Q: The target is an Hpt domain-containing protein from Marinobacter, or possibly one domain of it.

Target sequence: MHQITSGCGIEVLSERVLQQLARDTSSDALPRLLTVFMGEVKKRVQLIEEAFGNDDEAELREQTHALKSCAGTFGGLRLQESAKRLEEAASSGRAMKTPGLMEDLGKVAERTLIEYAQYQIDLENAS

Starting binder: SRRRERRREAIDRAMALLRFIVEAYGLSPEVRARVRKIRRIAARGDPDAPRVILRLIRRIVRQ

In silico complex, binder last:
Amino acid sequence: MHQITSGCGIEVLSERVLQQLARDTSSDALPRLLTVFMGEVKKRVQLIEEAFGNDDEAELREQTHALKSCAGTFGGLRLQESAKRLEEAASSGRAMKTPGLMEDLGKVAERTLIEYAQYQIDLENAS
Amino acid sequence: SRRRERRREAIDRAMALLRFIVEAYGLSPEVRARVRKIRRIAARGDPDAPRVILRLIRRIVRQ
């Protein structure tokens, strides 16, 4: 069975995107926005897991699309890629036939939350 | 055109960011009024829309 691995060569956290977010809002706003982002990642991953377990490909497609969008906004490029791959599989009715995509998304999300929490701590310590 | 495409992408990014800002800062009457204005500016898509939207976003977060 061929396992699909997202993020070969794709960074988990893009500092370039996060620096631009700080410029677009403020350095003081960014930690607060990261808290919201990490909360949304947790929530959407839970909903994706539930949709996958219920064989609900329409909901799976909706939630992976939303996760892809928020990951891109915050520079979670590896998570964005894993969400995109699962979204594509759900859109073509193949998500349940490719359970490795769901497993990969869970692993990448966990890694993303760890790295973003550390980044947030580092931002707060530097201020 | 590429310029028009970049402007639309910038508007879309700002609108995506706005959703997180509303969640983080809440919808006081003042924030709600700014969100309505931002949505109107985004819908019109004038050349200055991305810059004006980001300025209004900064007013929301700089309280």

A: Every structure and outcome here is a prediction, with no affinity measurement behind it.

Q: The first candidate is R19L + F20D, in the binder's first helix. R19 forms a salt bridge with target E40, and F20 rests against target V36, E40, C70 and F74. What happens?

A: The pair is predicted to destabilize the complex greatly, and no reliable pose emerges. It removes a charge partner for E40 and puts an acid on a largely hydrophobic patch, either of which could be costly.

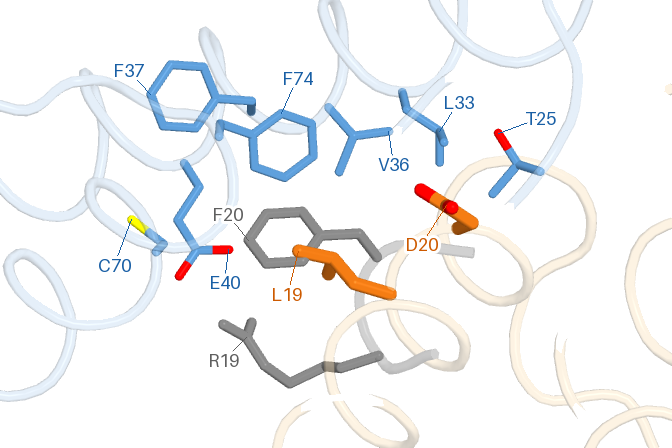
R19L + F20D overlaid on the earlier pose near target V36, E40 and F74, with old side chains gray, new ones orange and target residues blue. In every panel, a dashed line is a polar contact in that particular model; the discussion ignores those that don't recur across predictions.

Q: What about A16L + A24K? A16 grazes target T73, while A24 lies against target R32 and hydrogen-bonds to it through the backbone.

A: It ranks far lower, with no dependable pose. Repulsion between the lysine and R32 is a plausible cause.

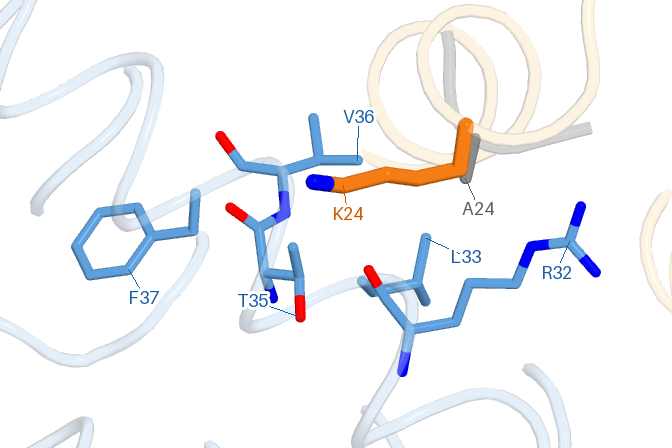
A24K overlaid on the earlier pose near target R32 and V36.

Q: E23 touches target V36, close to the like-charged E40, and R62 in helix 3 skims target T25 and S26. How does E23F + R62H fare?

A: It is inferior by the score. Both new residues keep similar contacts, but binder R19 loses its salt bridge to E40, which may outweigh any relief from repulsion.

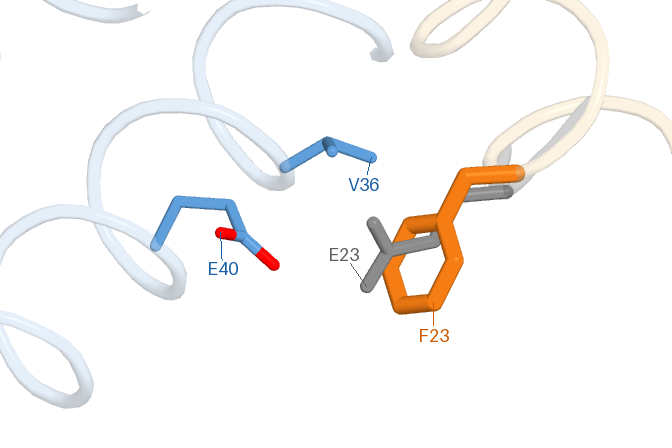
E23F beside target V36 and E40.

Q: Next is L17V + R19K + R58E. L17 contacts target L21 and T25, and R19 pairs with E40. R58, in helix 3, lies against target D24 and T25 and hydrogen-bonds to the backbone of R23 and D24.

A: This is predicted to diminish binding sharply. The binder sits differently: V17 meets target L33, K19 only brushes S69, and E58 hydrogen-bonds to S26 and touches A29. An acid may be unwelcome near D24.

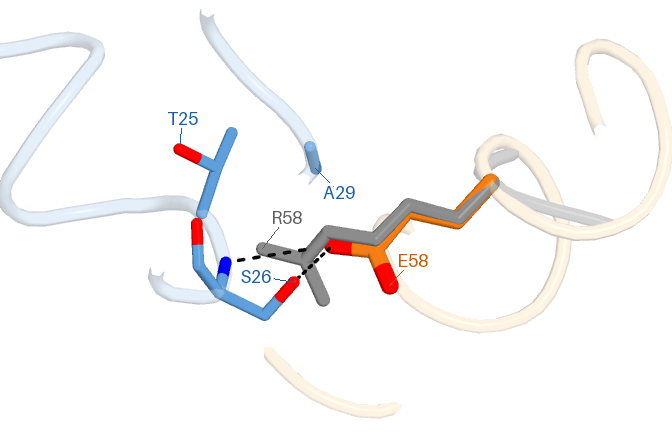
R58E near target T25, S26 and A29, with the old binder overlaid on the new pose.

Q: And I57Y + R58P? I57 lightly touches target D24 and T25, beside R58's hydrogen bonds.

A: That ranks much lower. Both new residues contact T25, but the hydrogen bonds disappear and binder L17 leaves T25. Proline cannot donate those bonds and may distort the helix.

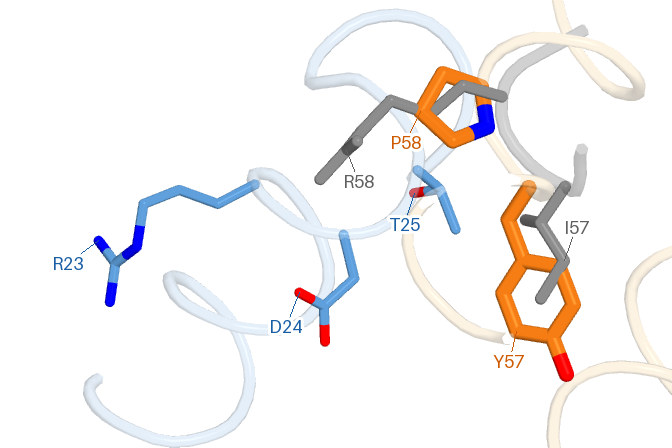
I57Y + R58P beside target R23, D24 and T25.

Q: What does A16S + Y25L do? A16 is at the edge of target T73, and Y25 leans on target R32.

A: The candidate is far inferior by the score. S16 brushes target S69 and T73, and L25 hardly reaches R32. These modest changes do not explain so large a drop.

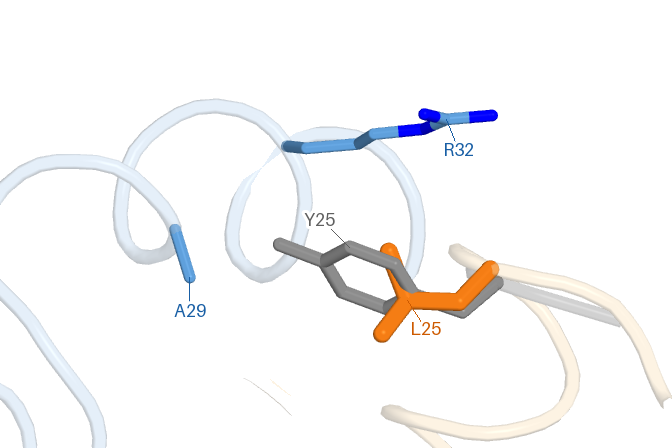
Y25L near target A29 and R32.

Q: Consider F20Y + I21E + R62M. F20 covers the target's V36 and F74 patch, I21 grazes its T25 and L33, and R62 skims its T25 and S26.

A: These are predicted to destabilize the complex severely, leaving the pose uncertain. A hydroxyl and a carboxylate may both be hard to accommodate against nonpolar surface.

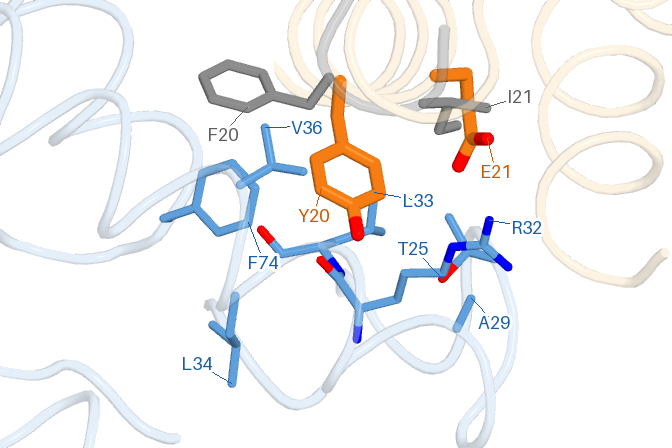
F20Y + I21E overlaid on the earlier pose near target L33, V36 and F74.

Q: F20A + Y25K replaces the rings touching target F74 and R32, respectively. What follows?

A: A much lower rank. A20 keeps V36 and F74, while K25 has no lasting contact. Binder D12, R13 and A16 gain contacts with target H65, T73 and C70, but the E40 salt bridge and some helix 3 contacts go. Alanine probably leaves the patch underfilled.

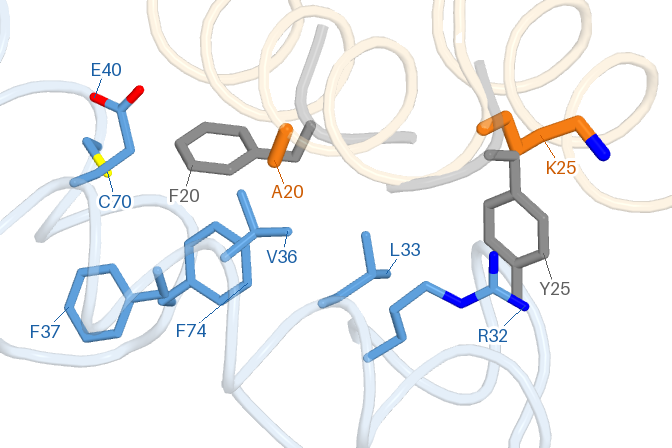
F20A + Y25K near target R32, V36 and F74.

Q: How about A16I + A24E, at the alanines next to target T73 and R32?

A: This is predicted to boost binding, and it becomes the incumbent. I16 nestles against target S69, C70 and T73, while E24 touches V36 and forms a salt bridge with R32. Added packing and complementary charge could both contribute.

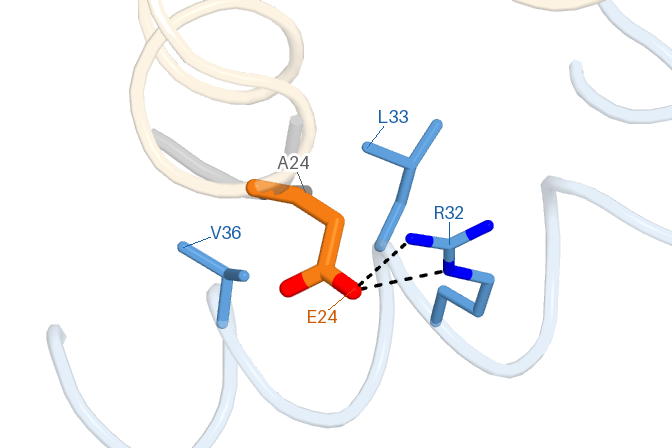
A24E beside target R32, L33 and V36.

Q: On that background comes R2P + L17I + I21V. R2 has no stable target contact, L17 touches target L21 and T25, and I21 now rests on target L33.

A: It is superior by the score, so all these mutations carry forward. P2 stays off the interface, I17 contacts L21 and T73, and V21 keeps L33. Binder R13 gains a salt bridge to target D24, and R58 a hydrogen bond to its backbone. The reshaped side chains may seat the binder better.

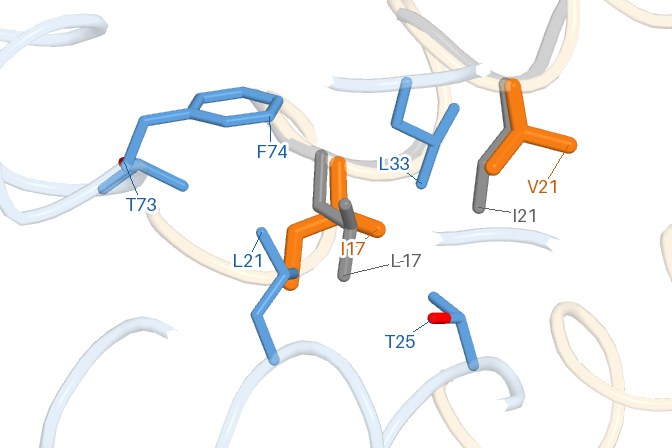
L17I + I21V near target L21, L33 and T73.

Q: What of F20Y + R58F + V61A? F20's patch now includes target F37, R58 bonds to target D24, and V61 sits against target T25 and A29.

A: It ranks far below the incumbent and has no trustworthy pose. The tyrosine hydroxyl is again suspect, but so are the lost arginine and the smaller side chain at 61.

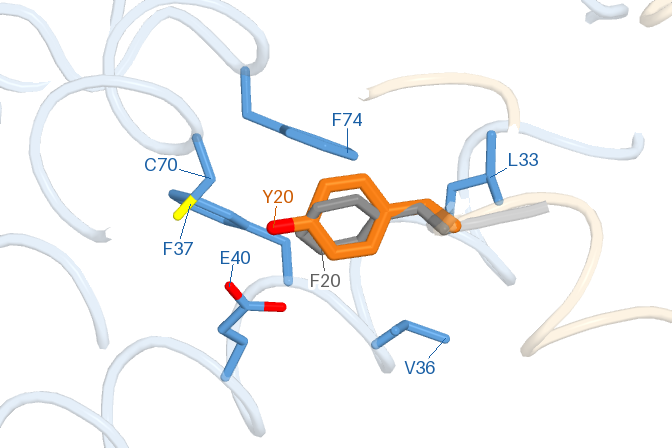
F20Y overlaid on the earlier pose near target V36, F37 and F74.

Q: Then E24D + R58T, where E24 pairs with target R32 and R58 lies along target D24 and T25?

A: Binding is predicted to diminish greatly. The binder's D24 keeps the salt bridge, and T58 still hydrogen-bonds to the target backbone. The loss of arginine's packing and positive charge may be the cost.

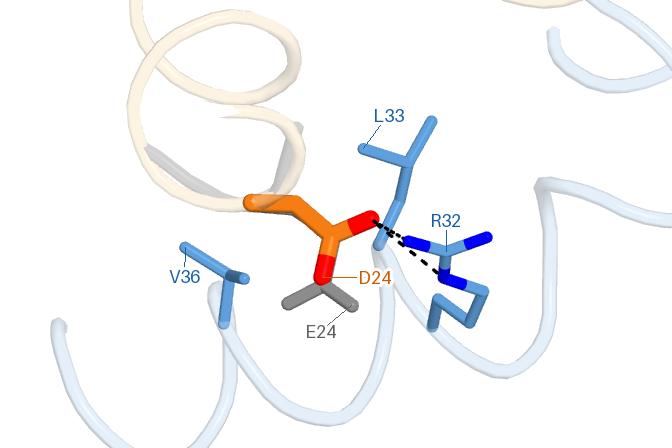
E24D beside target R32 and V36.

Q: Now R13K + I17V + F20L. R13 pairs with target D24, I17 touches target L21 and T73, and F20 fills the hydrophobic patch.

A: This ranks lower. K13 loses the salt bridge and just grazes T73, V17 retains only L21, and L20 keeps the patch apart from target E40. Each shorter side chain seems to give up some reach.

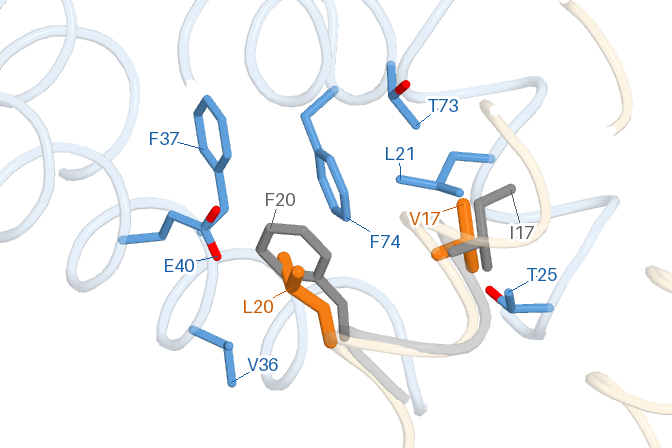
I17V + F20L near target L21, F37 and F74.

Q: And I16L + Y25K, with I16 on target S69, C70 and T73, and Y25 on target R32?

A: It is about level by the score, and the incumbent stays. L16 keeps the same partners, K25 makes no persistent contact, and binder V61 leaves target A29. Leucine's tolerance here suggests that A24K was the problem in the earlier A16L candidate.

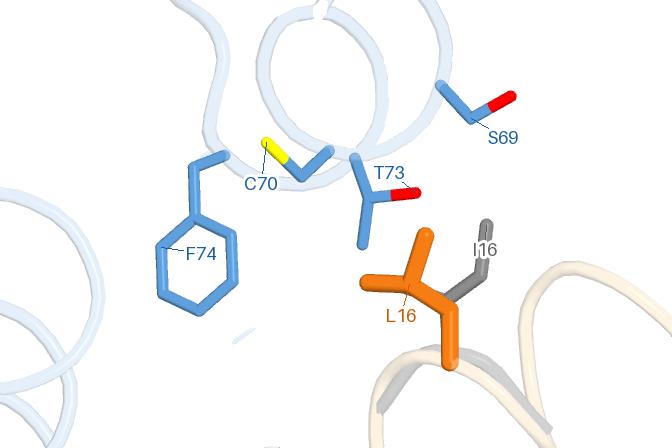
I16L beside target S69, C70 and T73.

Q: What about R19K + Y25V? R19 pairs with target E40 near the like-charged R44, and Y25 touches target R32.

A: The rank is essentially unchanged, so neither is adopted. K19 preserves the salt bridge, V25 is out of steady contact, and binder V61 again leaves A29. Positive charge appears sufficient at 19, and the tyrosine dispensable in this background.

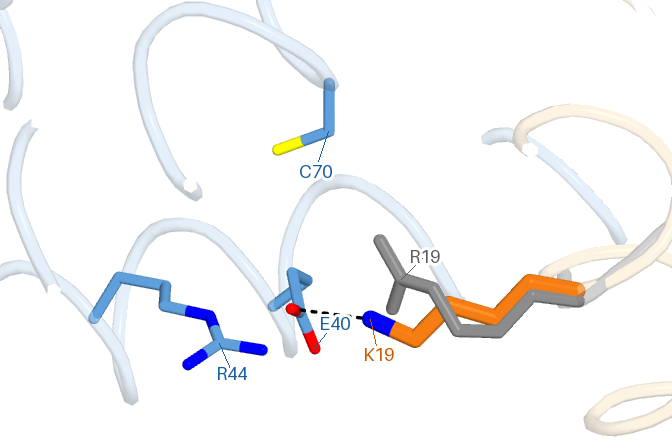
R19K near target E40 and R44.

Q: How does F20L + E23A + E24Q compare? All the old residues touch target V36, with F20 spanning the patch and E24 pairing with target R32.

A: It is predicted to destabilize the complex. L20 loses E40, A23 scarcely meets V36, and Q24 keeps its packing without the salt bridge. Binder Y25 also leaves R32. Thinner packing and the missing charge are both plausible causes.

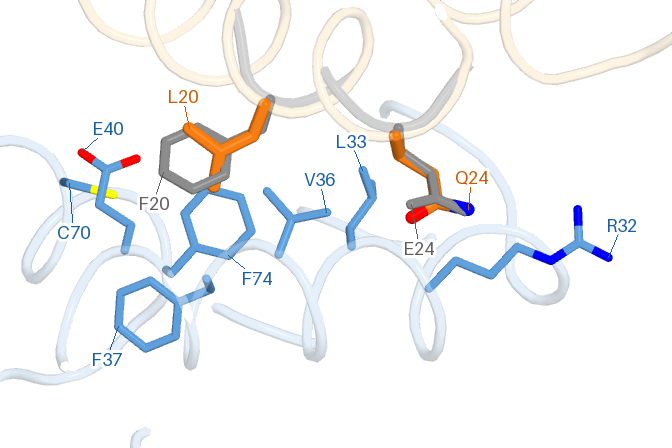
F20L + E24Q near target R32, V36 and F74.

Q: Take F20T + L54I + I57W. Besides F20 on its patch, L54 rests on target D24 and I57 brushes target T25.

A: It is much inferior by the score, with no convincing pose. Threonine is probably too small and polar for the patch, though tryptophan could also crowd helix 3 against the target.

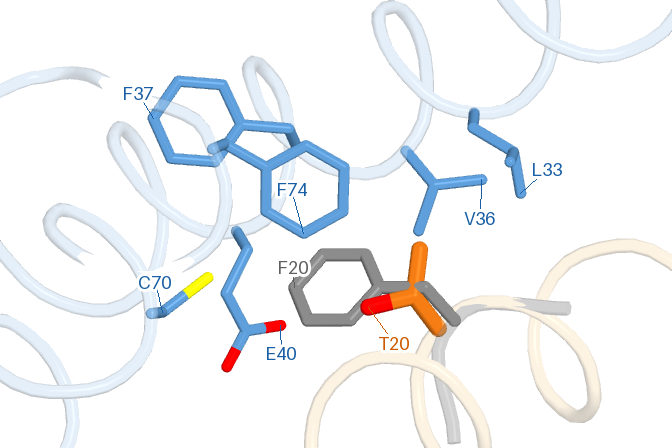
F20T near target V36, F37 and F74.

Q: And R13L + R58H? Both arginines engage target D24, R13 through a salt bridge and R58 through a hydrogen bond and packing.

A: The pair is predicted to diminish binding drastically, and the pose is unresolved. D24 presumably loses its positive partners on both helices.

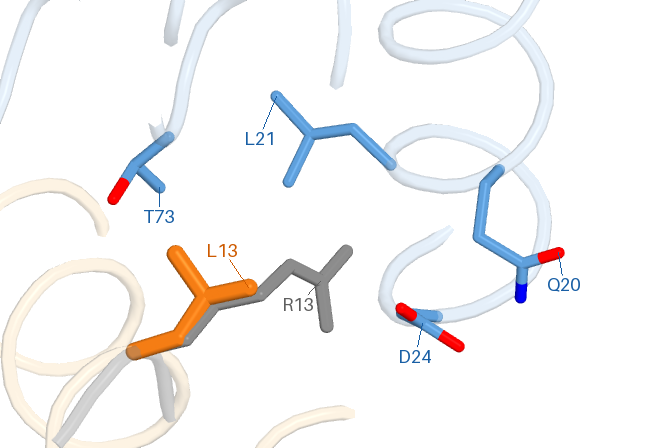
R13L overlaid on the earlier pose near target L21 and D24.

Q: Which design is best overall?

A: The one carrying R2P + A16I + L17I + I21V + A24E. It ranks far above the start, and its interface is predicted with confidence.

Final binder: SPRRERRREAIDRAMIILRFVVEEYGLSPEVRARVRKIRRIAARGDPDAPRVILRLIRRIVRQ

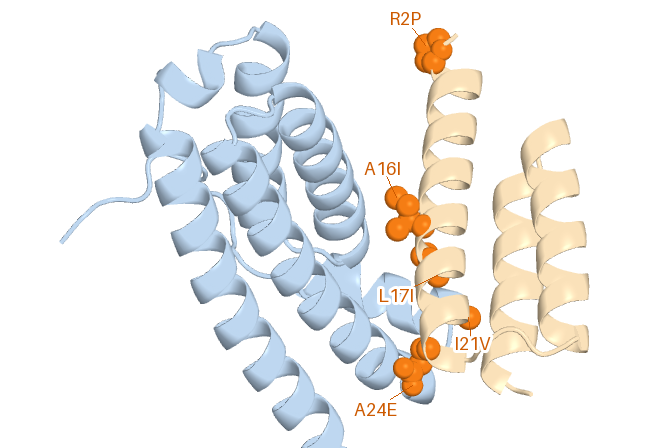
The final complex, with the target pale blue, the binder pale orange and the side chains changed from the start as orange spheres.

Q: What does this target want from a binder?

A: The predictions favor a hydrophobic stripe on helix 1. F20 covers target V36, F37, C70 and F74, with isoleucine or leucine at 16 against S69, C70 and T73, I17 against L21, and V21 against L33.

Around it they favor complementary charges: binder R13 for target D24, arginine or lysine at 19 for E40, and glutamate at 24 for R32. On helix 3, R58 holds the target's D24 and T25, flanked by L54 and V61. Position 25 is forgiving in the final background.

They disfavor smaller or more polar residues at 20, lysine at 24, and replacing R58. Mutations always came in groups, so each single-position preference remains an inference.